# A helical minibinder against acyl carrier protein

The starting design was a 93-residue minibinder that laid its second and third helices against a bacterial acyl carrier protein. All the structures and binding outcomes we will discuss were computed, not measured.

Target sequence: MSAVDAPASRLTPPVSERVRKIIASVIEVEIERVTDDAYLGVDLGADVLDQVELEVEIEDEFDVRFADDEFEIKRQTRVCDVIAQVQRKLAEGR

Starting binder: DEDDEEIIRLFSRLIEIIEELFQELVRLKENGEDNREEIRSILRQLREEVRDYMREIEEVVEEDEERERLIDEWWRVILKFLKYFLRMIRRRN

Predicted starting complex, target first:
């Protein structure tokens, strides 16, 4: 039995999962804390530098570019709000 | 007044530090070599300096609505520049 030789999955994770992983990585919190209703600042502890890094990391992950003031990350932005903005930007790029 | 001068000095020094790091990043990107570890070091240093100055500025600021608004305006400008800085770090060419 050679199950360990199986190739890596080629399935692309959902946009929401990819965004949550970026949030967890940039802010340095456990992925389990990155729930849809979690506030980036109040609940997860993101500061203003984390918020800029999130925008740039998301641009790199999804190969998009946000115009000035287009991507809105504030202290009281929730994870679901970030996901919705990314999904909206991707729908426009199609 | 004296607090206002201290805030100006702190922001001015932070801007100088960011400029120095940006010049070093540009030099590394232009030489065409694999400088990934050096670029990561610049990013770490940038994060540390920005966060250190955020704390120091907050310690000088007392509750004064006008002063807080002015400081927020300075941060907006600095954060726009940091966005372009971070974009340059992640750009492949």

The site was a target helix with a hydrophobic stripe, V48, L49, V52 and V56, bordered by acids. The binder covered the stripe with V50, M54, L79 and L86. Around them, its R47, R51, K83, R87 and R90 formed salt bridges with those acids. Each mutant was compared with its parent, meaning the best design up to that point.

## Helix 2 and the target's acidic rim

With V60I, the binder was expected to bind less tightly. Neither side chain at this helix 2 position steadily touched the target. Binder R47 and V50 stopped packing against target E53 and L49, respectively, but the contacts did not reveal why.

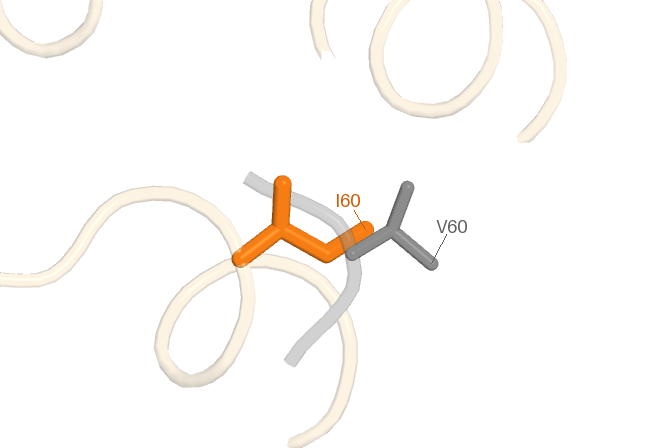
Binder V60I, with the old side chain gray and the new one orange; target residues, otherwise blue, are too distant to appear. Dashes in these pictures mark polar contacts in a single prediction; the description keeps to bonds found in a majority of the models.

Per the model, R47S probably impaired recognition of the target. The arginine had lain against target L49 and paired with E53. Serine kept the first contact and hydrogen-bonded to target D47, but the binder shifted, and its V50 and R51 came away from target L49. New salt bridges to target E28 apparently could not make up the loss.

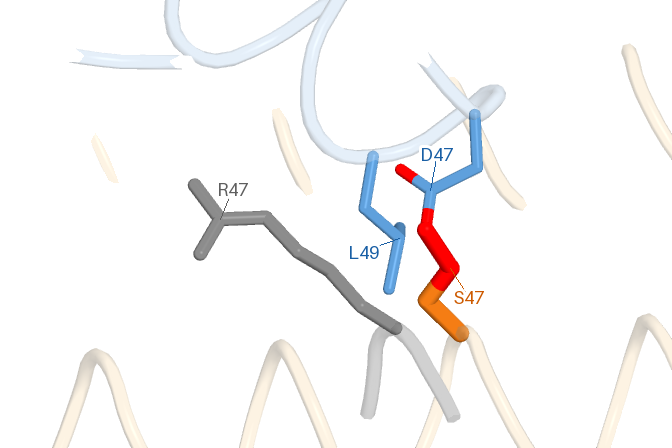
R47S beside target D47 and L49, with the old binder laid onto the new pose.

The R51M+M54I+R55E+R76E mutant was predicted to bind less strongly. R51 had paired with target D47 and D50, and M54 had rested on target D47 and V48; neither replacement held a contact. The glutamates touched nothing steadily, though their charge may have been unwelcome near an acidic protein.

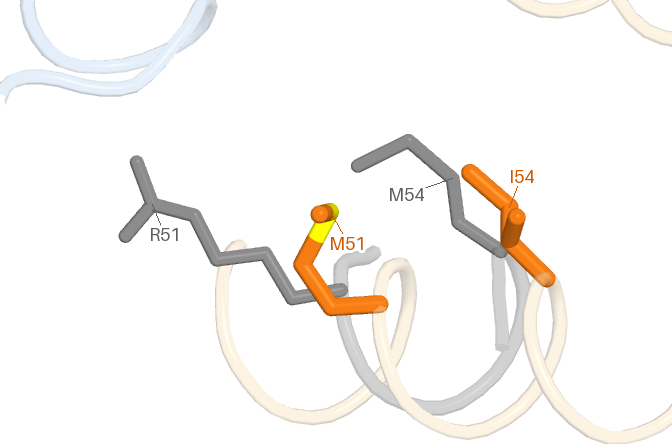
R51M+M54I, with the old binder laid onto the new pose and no target residue near enough to draw.

## Helix 3 along the hydrophobic stripe

With L86Y, binding was expected to weaken. Leucine had sat among target V52, E53 and V56. Tyrosine kept the latter two, leaving target V52 to binder L82, while R51 lost its bridge to target D50. The larger ring may have fitted this spot poorly.

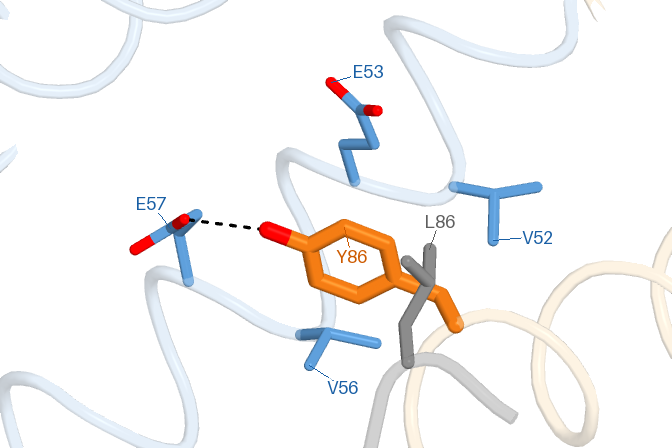
L86Y among target V52, E53, V56 and E57.

In the model, V61G+L79Q+K83L+R90K severely impaired recognition. Binder V61 lay in a loop outside the interface, but L79, K83 and R90 had spanned the target helix from V48 to D60. The mutant could not be placed reliably, so we cannot say which contacts failed or which substitution was responsible.

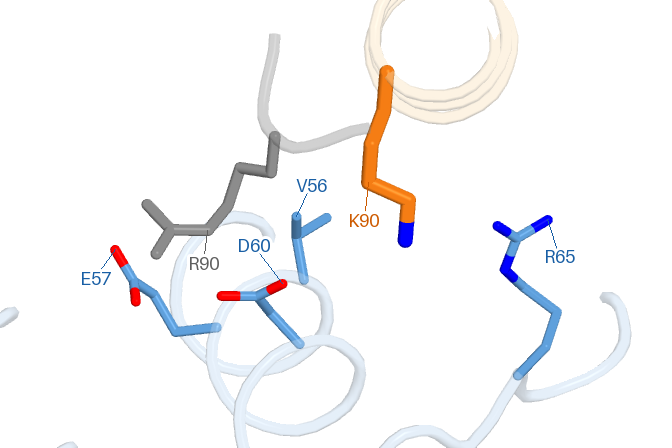
R90K near target V56, E57, D60 and R65, with the mutant laid onto the parent's pose.

The V50F+L79M+K83L+L86V mutant was predicted to bind far less strongly. The four original side chains had together touched the entire hydrophobic stripe. Reshaping them all may have spoiled the fit, although no dependable binding geometry emerged to confirm it.

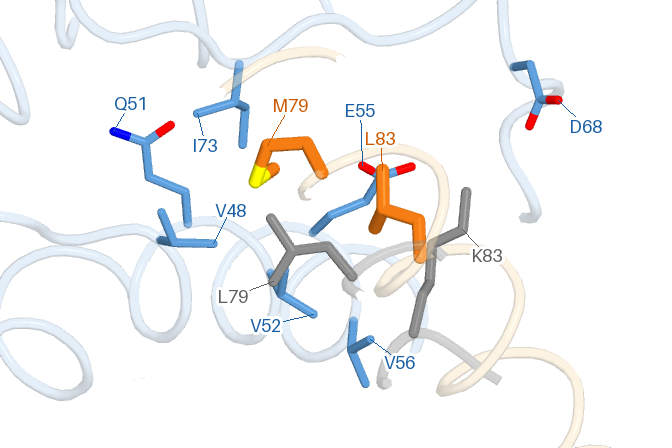
K83L+L79M with target V48, Q51, V52, E55 and V56.

With L82P+L86F, the binder was expected to bind much less tightly, and its position became uncertain. L82 had only grazed target L49 and V52, whereas L86 had been well seated. Proline lacks the backbone hydrogen that a helix relies on, so distortion of helix 3 is plausible, perhaps compounded by phenylalanine's bulk.

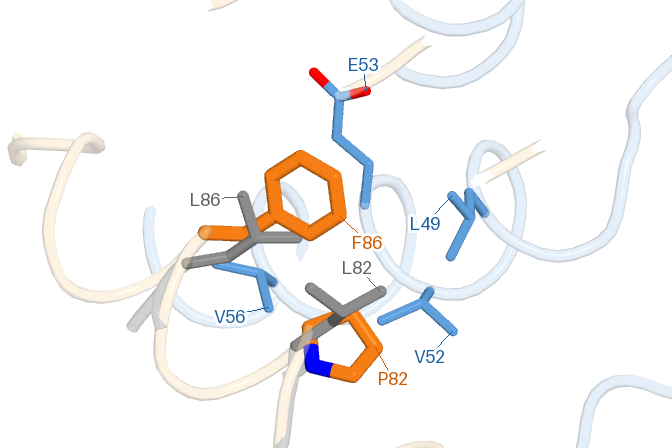
L82P+L86F beside target L49, V52, E53 and V56.

## The arginines of helix 2

Per the model, R51A probably impaired recognition. Arginine had bridged to target D47 and D50 and leaned on L49; alanine reached none of them. The binder moved, and M54 left target V48. Although R47 picked up target D50, a long side chain at binder position 51 seemed useful.

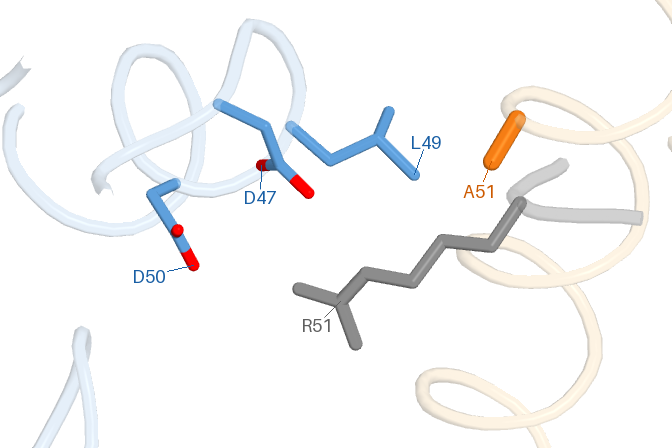
R51A with target D47, L49 and D50.

The R47M+R51Q mutant had a lower predicted affinity. Both positions gave up their salt bridges, with methionine settling on target V48 and glutamine just brushing it. In the shifted pose, binder R40 and R44 found acids, but V50, M54 and L79 lost hydrophobic contacts. The original pair may have helped align the binder over the stripe.

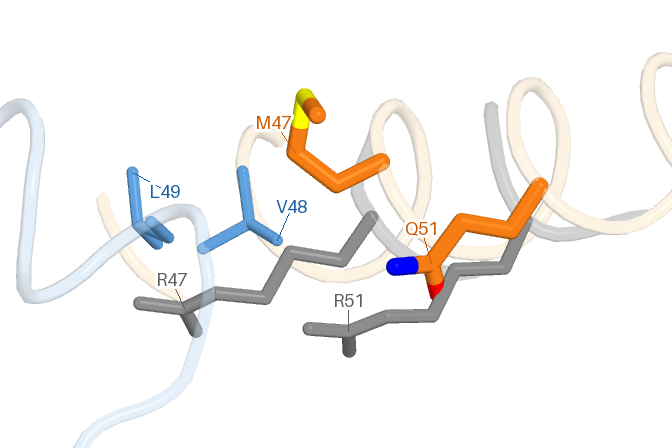
R47M+R51Q near target V48 and L49, with the old binder laid onto the new pose.

## Helix 3 opposite target V48 to E53

With D1S+L82Y, the binder was expected to bind more tightly. Position 1 stayed out of contact. At 82, where leucine had scarcely reached the target, tyrosine packed against target L49, V52 and E53 and hydrogen-bonded to that glutamate. Filling this space is the likelier explanation, though neither substitution was tested alone. This mutant became the parent.

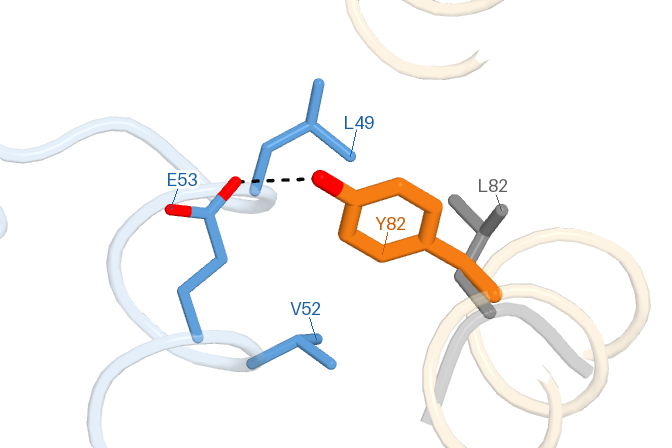
L82Y with target L49, V52 and E53.

Per the model, L79Q probably enhanced recognition of the target. Glutamine preserved leucine's packing against target V48 and V52 and added hydrogen bonds to target Q51 and the V48 backbone. Binder W75 also came to rest on target V48. The amide apparently suited a spot where polar groups adjoin the stripe, and Q79 was carried forward.

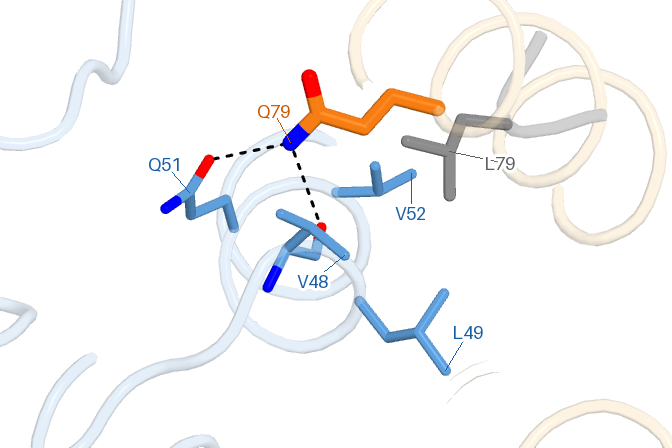
L79Q with target V48, L49, Q51 and V52.

## Around target L49 and the flanking acids

The R47I+V50Y mutant was predicted to bind far less strongly. Isoleucine still touched target L49 but could not replace the bridge to E53, and tyrosine lost valine's hold on target L49. The binder shifted, and R51 lost both its salt bridges. Lost charge and added bulk could each have contributed.

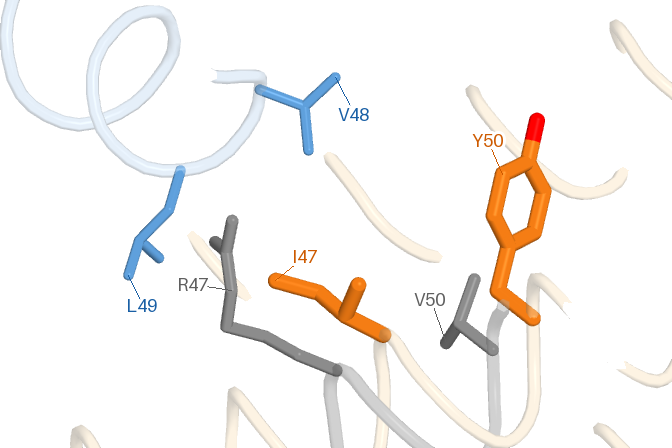
R47I+V50Y near target V48 and L49, with the old binder laid onto the new pose.

With R47Q+D72M+L86G+R90N, much weaker binding was expected. These substitutions removed the charges that had paired with target E53, R75, E57 and D60, along with the leucine resting on target V56. Glycine may also have loosened helix 3, but the modelled arrangement was too uncertain to interpret.

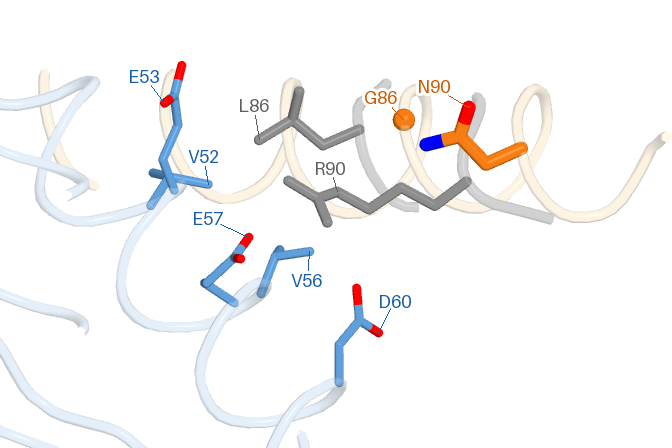
L86G+R90N near target V52, E53, V56, E57 and D60, with the mutant laid onto the parent's pose.

In the model, V50L sharply impaired recognition. Leucine touched target L49 just as valine had, yet binder Q79 lost both hydrogen bonds and M54 left target D47. One extra carbon may have been enough to prop the surfaces apart.

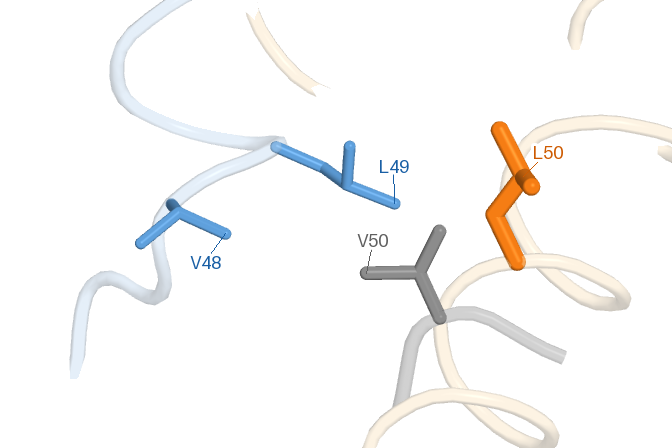
V50L beside target V48 and L49.

The R51M+M54I mutant had a much lower predicted affinity. M51 touched target D47 but lacked arginine's bridges to that residue and target D50. I54 merely skimmed target V48, from which binder W75 withdrew. Branched isoleucine may have been a poor stand-in for flexible methionine, although the two substitutions were not separated.

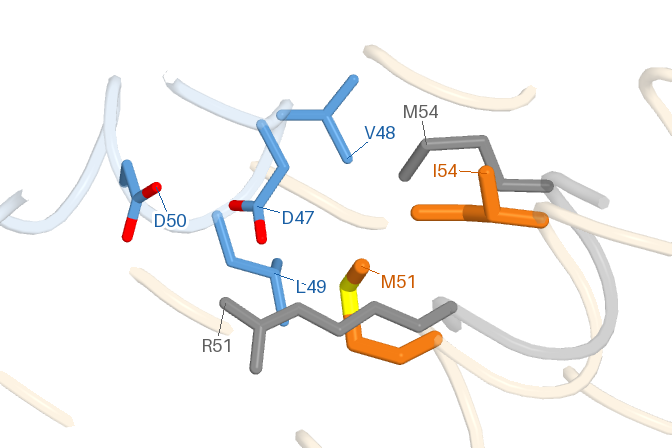
R51M+M54I with target D47, V48, L49 and D50.

With N31L+R51M+F85V+R90K, the binder was expected to bind more tightly. M51 traded arginine's salt bridges for packing against target D47 and L49, while binder R47 took over the pairing with target D47. K90 retained the bridges to target E57 and D60 and added packing against the latter. Positions 31 and 85 made no steady contact before or after. No single substitution can take the credit, but a charge at 51 appeared dispensable here. All four passed into the new parent.

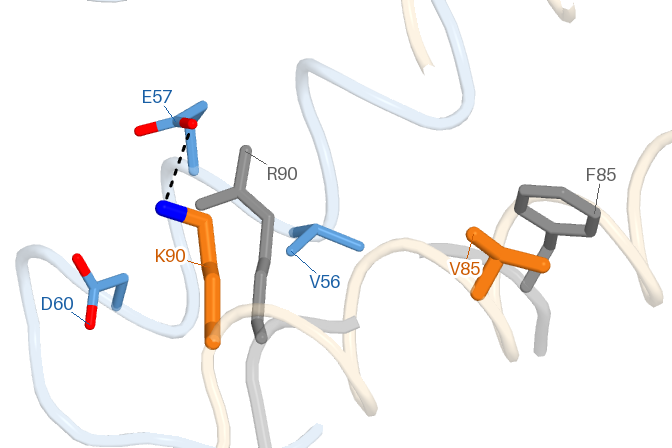
R90K+F85V with target V56, E57 and D60.

## Helix 3 around target V52

Per the model, E56K+K83L probably left recognition intact. Binder position 56 stayed clear of the target. At 83, leucine lost lysine's bridge to target E55 but kept its packing against target V52 and E55, suggesting that packing mattered more than charge there. The parent was retained.

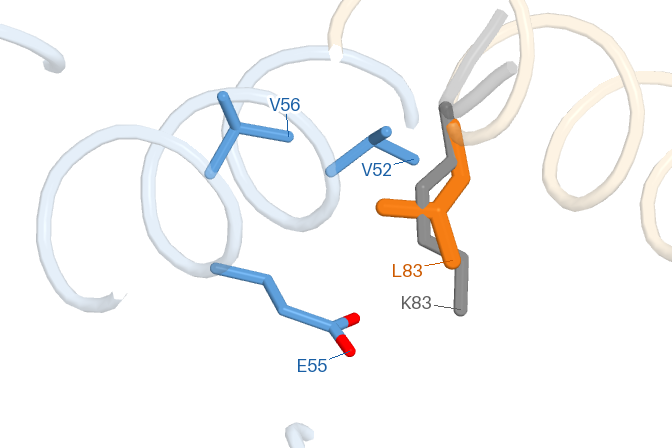
K83L beside target V52, E55 and V56.

The W75G+Y82V mutant was predicted to bind far less strongly. Glycine gave up tryptophan's contact with target V48, and valine reached target V52 but no longer L49. Binder Q79 also lost both hydrogen bonds, so the flanking aromatic rings may have helped position it while covering the stripe.

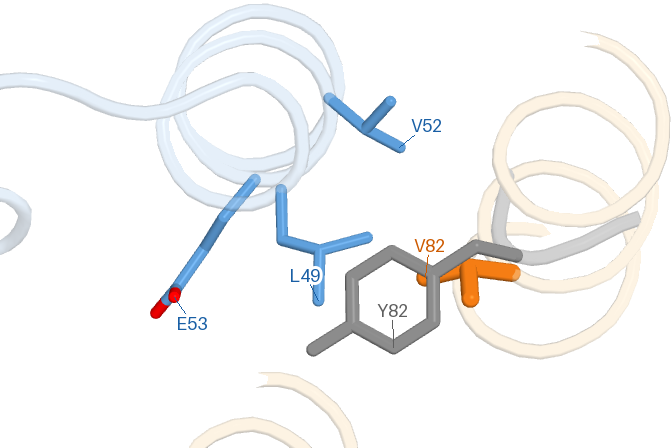
Y82V with target L49, V52 and E53.

## The interface as a whole

The best design carried D1S+N31L+R51M+L79Q+L82Y+F85V+R90K. It had a confidently modelled interface and was predicted to bind far better than the start.

Final binder: SEDDEEIIRLFSRLIEIIEELFQELVRLKELGEDNREEIRSILRQLREEVMDYMREIEEVVEEDEERERLIDEWWRVIQKFYKYVLRMIKRRN

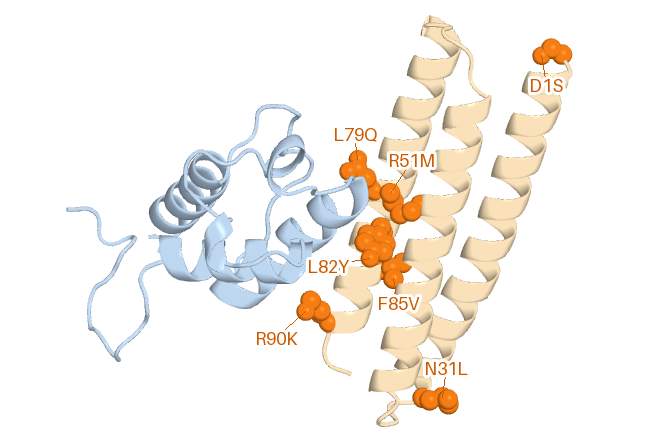
The final complex, with the target pale blue, the binder pale orange and side chains that differ from the start as orange spheres.

So what does this target want? The predictions favored a closely fitted cover for its hydrophobic stripe. On the binder, that meant a small valine at 50, leucine at 86, and the aromatic W75 and Y82, which between them covered target V48, L49 and V52. Glutamine was favored at 79, where it could both pack and form hydrogen bonds.

Around the stripe, the favored design met the target's acids with long, positive side chains: R47 at one end, and R87 and K90 at the other, though R87 was never varied. Binder positions 51 and 83 seemed to need reach and packing more than charge, accepting methionine and leucine, respectively, in some combinations.

The predictions argued against extra bulk at binder positions 50 and 86 and against short side chains at 47 and 51. On the less direct evidence of combined substitutions, they also discouraged isoleucine at 54, the loss of both aromatic rings, and proline or glycine within helix 3.